The target is the ribosomal silencing factor RsfS from Chloroflexota.

Target sequence: MHTCAGPWQRPTRAGARACTRRTDLDTTERARRIADILTDKLAEDIMVLDLRGTTIVADYFVICSGTSERQLKALVDALMEQMDAEKMPALRVEGSPESGWILVDFGGVIVHIFSPERRAYYRLEQLWSGAKVVVRIA

Starting nanobody binder, numbered sequentially like the target: EVQLVESGGGVVQPGGSLRLSCAASGFTDSIYLMAWYRQAAGIERELIASINNDGSTYYVDSVKGRFTISRDNSENTMYLQMNSLRAEDTGLYYCARLNPMRPSRDYWGQGTLVTVSS

Computed backbone of the complex, before any changes:
Amino acid sequence: MHTCAGPWQRPTRAGARACTRRTDLDTTERARRIADILTDKLAEDIMVLDLRGTTIVADYFVICSGTSERQLKALVDALMEQMDAEKMPALRVEGSPESGWILVDFGGVIVHIFSPERRAYYRLEQLWSGAKVVVRIA
Amino acid sequence: EVQLVESGGGVVQPGGSLRLSCAASGFTDSIYLMAWYRQAAGIERELIASINNDGSTYYVDSVKGRFTISRDNSENTMYLQMNSLRAEDTGLYYCARLNPMRPSRDYWGQGTLVTVSS
Repeated sequence: MHTCAGPWQRPTRAGARACTRRTDLDTTERARRIADILTDKLAEDIMVLDLRGTTIVADYFVICSGTSERQLKALVDALMEQMDAEKMPALRVEGSPESGWILVDFGGVIVHIFSPERRAYYRLEQLWSGAKVVVRIA
Repeated sequence: EVQLVESGGGVVQPGGSLRLSCAASGFTDSIYLMAWYRQAAGIERELIASINNDGSTYYVDSVKGRFTISRDNSENTMYLQMNSLRAEDTGLYYCARLNPMRPSRDYWGQGTLVTVSS
């Protein structure tokens, strides 16, 4: 039974991290979990960018490609379903499979699912000079 | 109403220089980046250079060292200084304002033509 549908809340700054059953992993662990889901669903060219210290828009971008509108939709659906089951539901989704760019916002981790053409057009992974690529899965 | 207006295109000899300007008006968003794209005949637009809010810049390899992107926040204007121009730099140059948090919110100018020829 999944009941974590409440409004998004900012992470607390309390120091109590141990043992609590917080359903929100820190953003690093969320980014890893997201990359694993995308790998299992055969997304292509998965890249995790660590943006901490370079911009305030997010802690991480997770960027990947799907080769068809059906695969883009399947990736989005699988990601949202599995993350919701783990009590980390998406805060919002924008874009569409038809446009070739879908954004899924998990708080400090922003997932970008692209067609290959739109990915090459925008080149988001190259726009922050200080960002570190911490995962690359071809 | 939001606008991006490019200027500064023209005809120039190989090895010459041009400075493009992009004046932005009417925008209220705080998360964006500004970029220059180039479109040669028969090819989809391609990114050339970008600058984000903190002033950090990116250049594709083909223009690195020759082109410099900059901005003047007091006039809400972005510039592209193009030096050592080559024939392959010929094309229609577009100013873009992109929001990586909003896929449907990219804005484009009308483009300014740069022709590099003798």

All structures and outcomes here come from computational prediction, and none from measurement.

Step 1. Tighter or looser predicted binding after the binder mutations Y58→R and P100→A?

Result: Much looser, by prediction. Y58 in CDR2 normally hydrogen-bonds to target Q126, while P100 in CDR3 rests against the aromatic rings of target F61 and W128. The variant cannot be placed reliably, so its contacts are unknown, and the starting design remains the parent sequence.

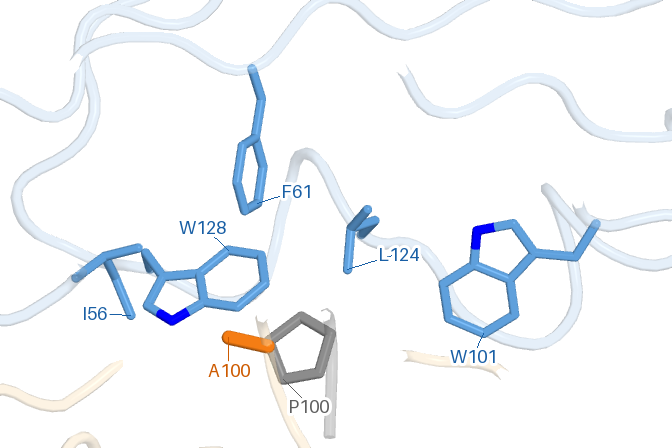
P100→A near target F61 and W128, with the old side chain gray, the new one orange and target residues blue. Dashes in these pictures mark polar contacts in a single prediction; the text follows the consensus of the predictions, so the two can differ.

Step 2. Can P100→M with R102→Y be regarded as beneficial for engaging the target?

Result: No, the pair is predicted to be highly detrimental. It removes both the rigid proline and the salt bridge from binder R102 to target E94. Either loss could matter, and no dependable complex emerges.

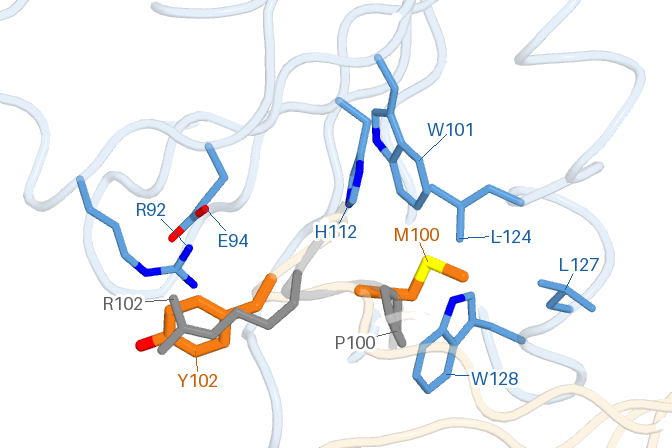
P100→M and R102→Y near target R92, E94 and W128.

Step 3. Is this binder improved by P100→L and P103→L?

Result: It appears not; predicted binding worsens sharply, leaving the binder's position uncertain. In the parent sequence, P103 lies against target E94, W101 and L103. Leucine keeps both sites nonpolar, so the prolines' shape or backbone restraint may be what is missed.

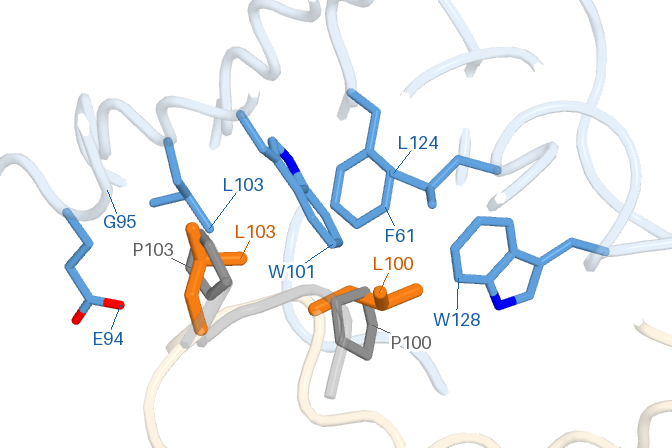
P100→L and P103→L among target F61, E94, W101 and W128.

Step 4. Would you expect I31→L, L33→P, S50→R and D54→N to loosen the binder's hold?

Result: Yes, the modelled hold loosens greatly, with no trustworthy placement. In the parent's CDR1, I31 meets target V57 and L33 meets target L127 and W128, while S50 and D54 in CDR2 only graze the surface. Proline might distort the backbone, or arginine might crowd target L127.

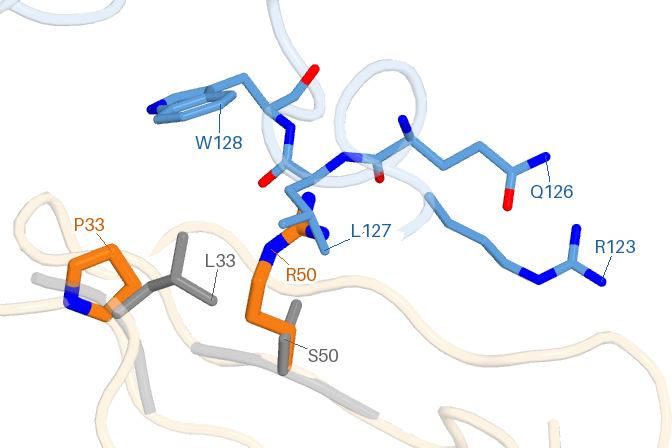
S50→R and L33→P near target L127 and W128, with the variant overlaid on the parent's pose.

Step 5. True or false: I31→L, N52→L, L98→W and P103→L would boost predicted affinity?

Result: False; predicted affinity goes down. At CDR3 position 98, leucine touches target Y122, whereas tryptophan also reaches target W101, L124 and L127. Binder L52 and L103 add contacts too, so the contacts do not explain the decline.

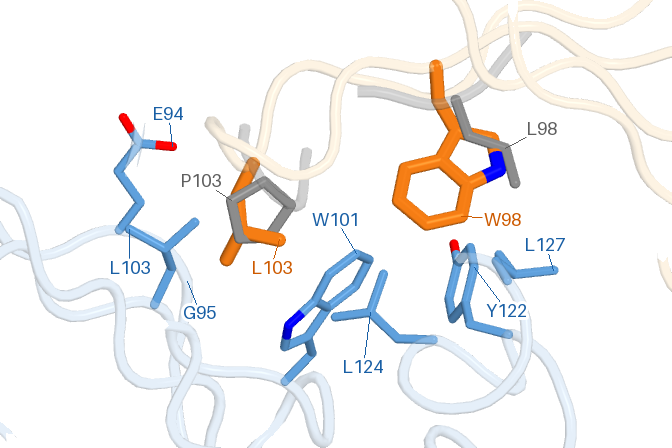
P103→L and L98→W near target E94, W101, Y122 and L127.

Step 6. Tighter or looser predicted binding after D54→H?

Result: Looser, as computed. Binder D54 only brushes target T54, and the histidine variant has no reliable placement. A small or negatively charged side chain may suit this spot, though so faint a contact explains little.

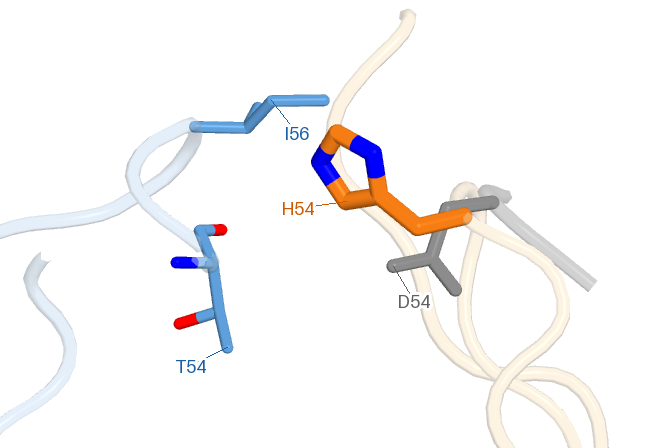
D54→H beside target T54 and I56.

Step 7. Can M101→D be regarded as beneficial for engaging the target?

Result: No, it is strongly detrimental to predicted binding. Binder M101 in CDR3 nestles among target V57, F61 and I110, and its backbone hydrogen-bonds to target R92. The variant finds no convincing fit, probably because burying a charge in this oily patch is costly.

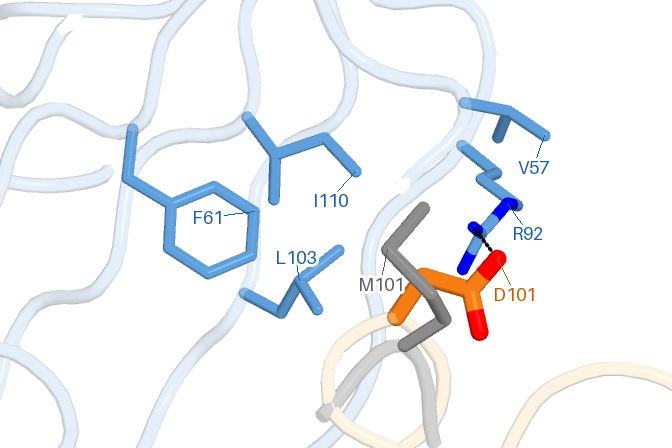
M101→D among target V57, F61, R92 and I110.

Step 8. Is this binder improved by S56→G and L98→F?

Result: It appears so; predicted binding improves, and this becomes the parent sequence. Binder F98 keeps leucine's contact with target Y122, perhaps gaining from a ring-to-ring fit, while position 56 still only skims target S129. Binder N52 and D54 gain hydrogen bonds to the target's L127 backbone and S129, respectively. Neither mutation can be credited alone.

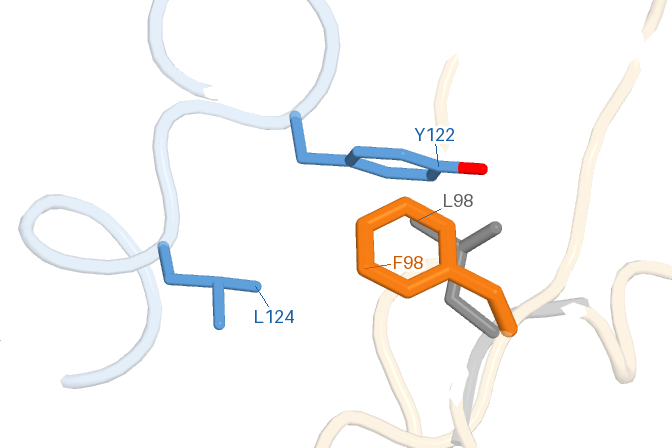
L98→F beside target Y122 and L124.

Step 9. Would you expect F98→I and P100→N to loosen the binder's hold?

Result: Yes, the predicted hold is far looser, and the complex becomes uncertain. The ring facing target Y122 is gone, and a polar amide replaces the proline that lay against nonpolar target F61, L124 and W128, a likely mismatch.

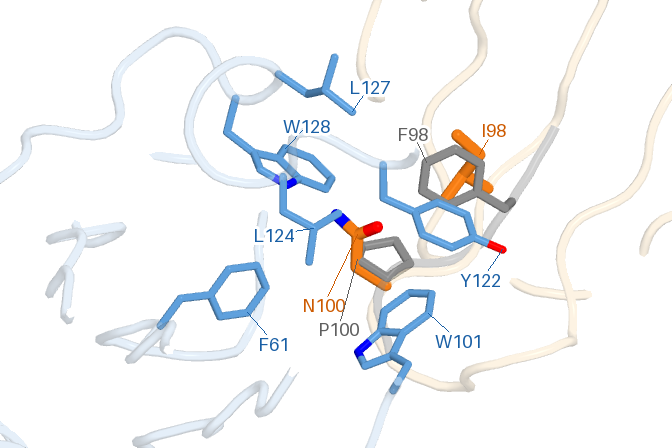
P100→N and F98→I near target F61, Y122 and W128.

Step 10. True or false: L33→W would boost predicted affinity?

Result: True, predicted affinity goes up, and W33 joins the parent sequence. Where leucine touched only target L127, tryptophan spans target W101, Y122, L124 and L127. Its broad ring plausibly covers this hydrophobic surface more fully. Nearby, binder N53 gains a hydrogen bond to target T55.

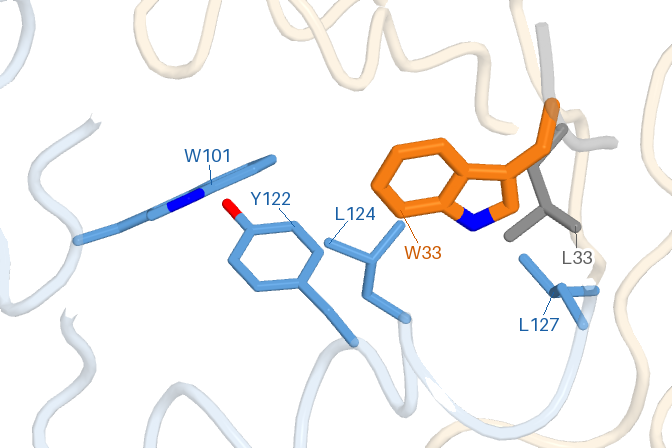
L33→W among target W101, Y122, L124 and L127.

Step 11. Tighter or looser predicted binding after I31→M, T57→V, R102→W and P103→Q?

Result: Far looser, by prediction. Binder M31 reaches more of the target, and Q103 hydrogen-bonds to target E94, G95 and W101. However, binder W102 leans on target R92 and cannot keep the salt bridge to E94, a loss that may outweigh those gains.

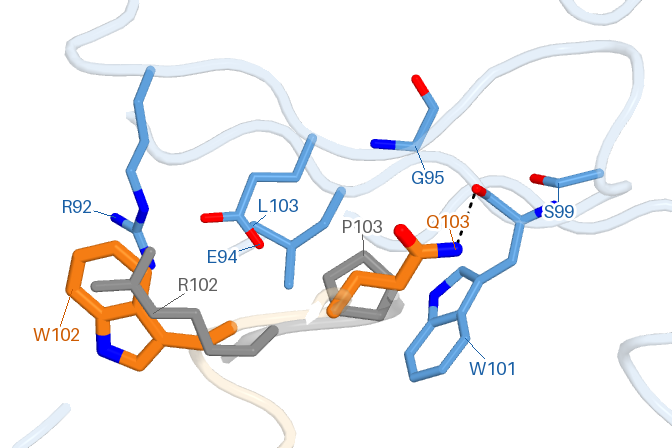
P103→Q and R102→W near target R92, E94, G95 and W101.

Step 12. Can I31→F, W33→Y, F98→W and P103→S be regarded as beneficial?

Result: No, together they are very detrimental to modelled binding. Binder Y33 touches target L127 and W128 but lacks tryptophan's reach to W101, Y122 and L124. Binder N53 and D54 also lose hydrogen bonds to target T55. Both changes may contribute, despite new contacts from binder F31, W98 and S103.

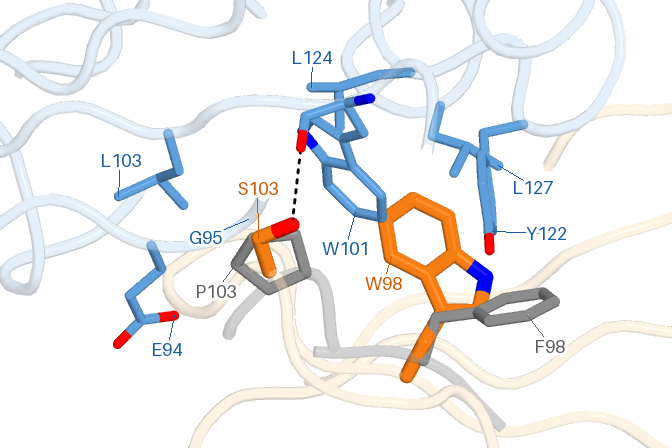
P103→S and F98→W near target E94, W101, Y122 and L127.

Step 13. Is this binder improved by P103→L alone?

Result: It appears not; computed binding worsens greatly. Leucine retains proline's contacts, adds target I102 and makes a backbone hydrogen bond to target E94. These gains leave the drop unexplained, a reminder that more contact need not mean a better design.

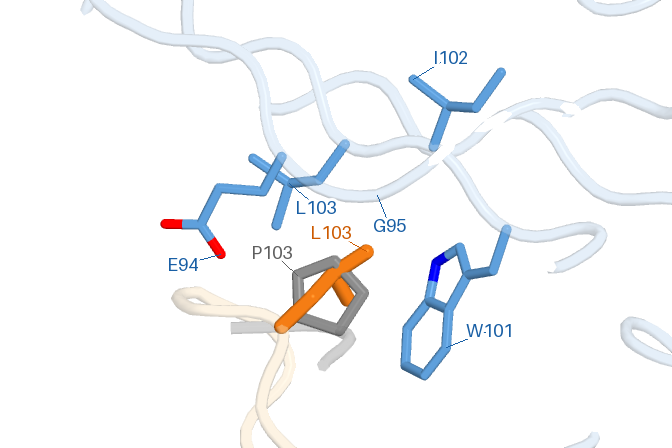
P103→L beside target E94, W101, I102 and L103.

Step 14. Would you expect N53→K, T57→V, Y58→F and P103→R to loosen the binder's hold?

Result: No, the predicted hold tightens, and all four enter the parent sequence. Binder R103 keeps proline's partners, adds target G95 and hydrogen-bonds through its backbone to target E94, whose negative charge may suit a nearby arginine. Binder F58 extends to target L127, V57 stays peripheral, and K53 gives up the hydrogen bond to target T55. Their contributions cannot be separated.

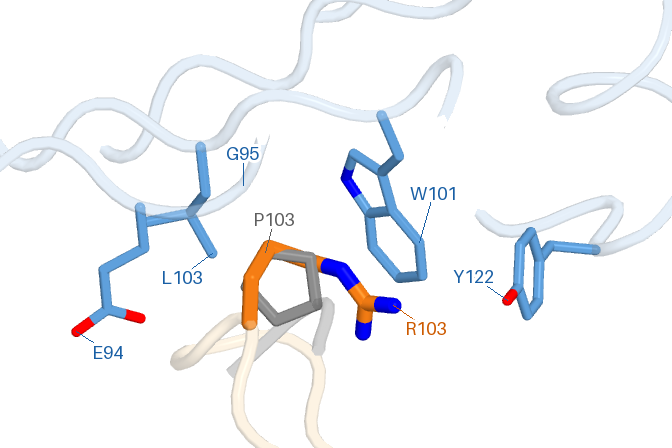
P103→R beside target E94, G95, W101 and L103.

Step 15. True or false: W33→I, N52→L, F58→Y and R103→L would boost predicted affinity?

Result: False; predicted affinity falls steeply. Binder I33 retains only target L127 and W128, L52 loses the hydrogen bond to the target's L127 backbone, and framework E44 loses its salt bridge to target R118. Hydrogen bonds from binder Y58 to target R123 and Q126 apparently cannot compensate.

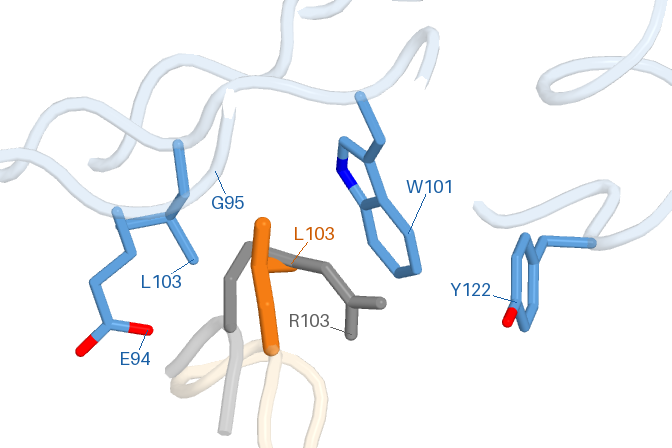
R103→L near target E94, G95 and W101.

Step 16. Tighter or looser predicted binding after F98→M and R103→Q?

Result: Much looser, as modelled. Binder M98 still meets target Y122, but Q103 lacks arginine's charge and its contact with target G95. Binder W33 and F58 also slip away from target W101 and L127, respectively, suggesting that the disturbance spreads beyond CDR3.

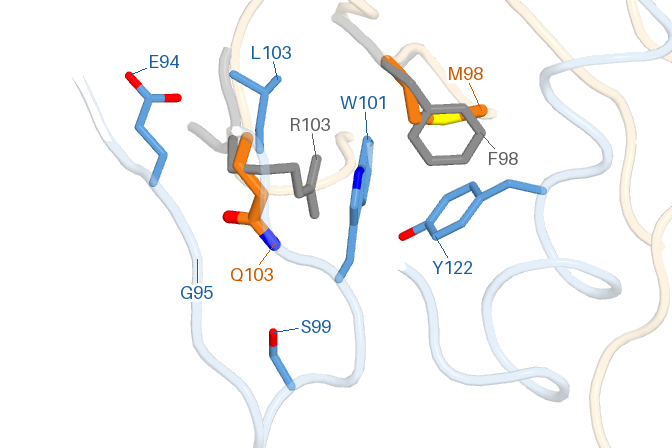
R103→Q and F98→M near target E94, W101 and Y122.

Step 17. Can G56→S with R103→L be regarded as beneficial for engaging the target?

Result: No, the pair is predicted to be detrimental. Binder S56 gains contact with target L127 and a hydrogen bond to S129. Against that, binder L103 misses target G95 and binder D54 loses its hydrogen bonds to target T55, which may tip the balance.

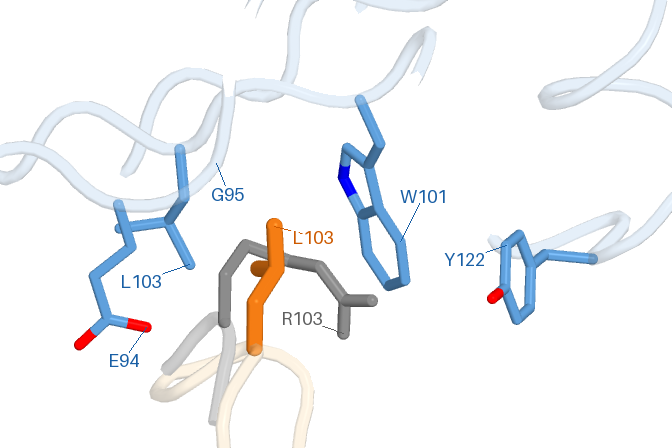
R103→L beside target E94, G95, W101 and L103.

The best design comes from step 14 and is predicted to bind far better than the start. It carries L33→W, N53→K, S56→G, T57→V, Y58→F, L98→F and P103→R.

Final sequence: EVQLVESGGGVVQPGGSLRLSCAASGFTDSIYWMAWYRQAAGIERELIASINKDGGVFYVDSVKGRFTISRDNSENTMYLQMNSLRAEDTGLYYCARFNPMRRSRDYWGQGTLVTVSS

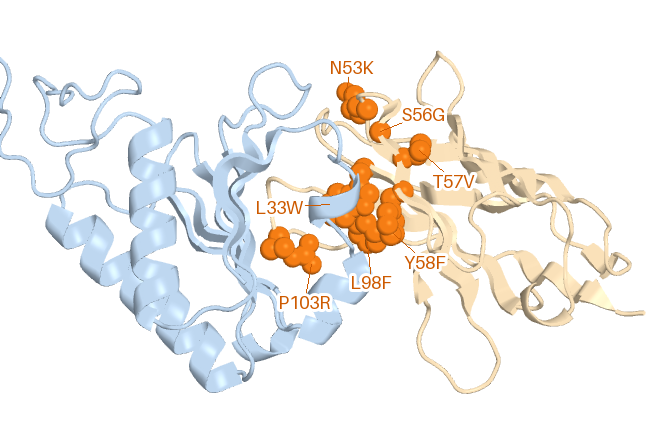
The final complex, with the target pale blue, the binder pale orange and side chains that differ from the start as orange spheres.

The predictions favor a binder that covers this target's hydrophobic surface. The clearest evidence supports tryptophan at 33, spanning target W101, Y122, L124, L127 and W128, and nonpolar methionine at 101, against target F61 and I110. Combined mutations suggest keeping proline at 100 against target F61 and W128, phenylalanine at 98 against target Y122, and arginines at 102 and 103 beside target E94.

Around that core, the favored design hydrogen-bonds through N52 to the target's L127 backbone and through D54 to target T55, with F58 lying across target R123, Q126 and L127. Binder Y37 and W108 meet target Y121, and binder E44 pairs with target R118, though these framework positions were never varied.

The predictions disfavor aspartate at 101, histidine at 54 and leucine at 103. Less directly, they also warn against replacing P100, shrinking W33 or giving up either arginine at 102 and 103, even when the substitute makes new contacts.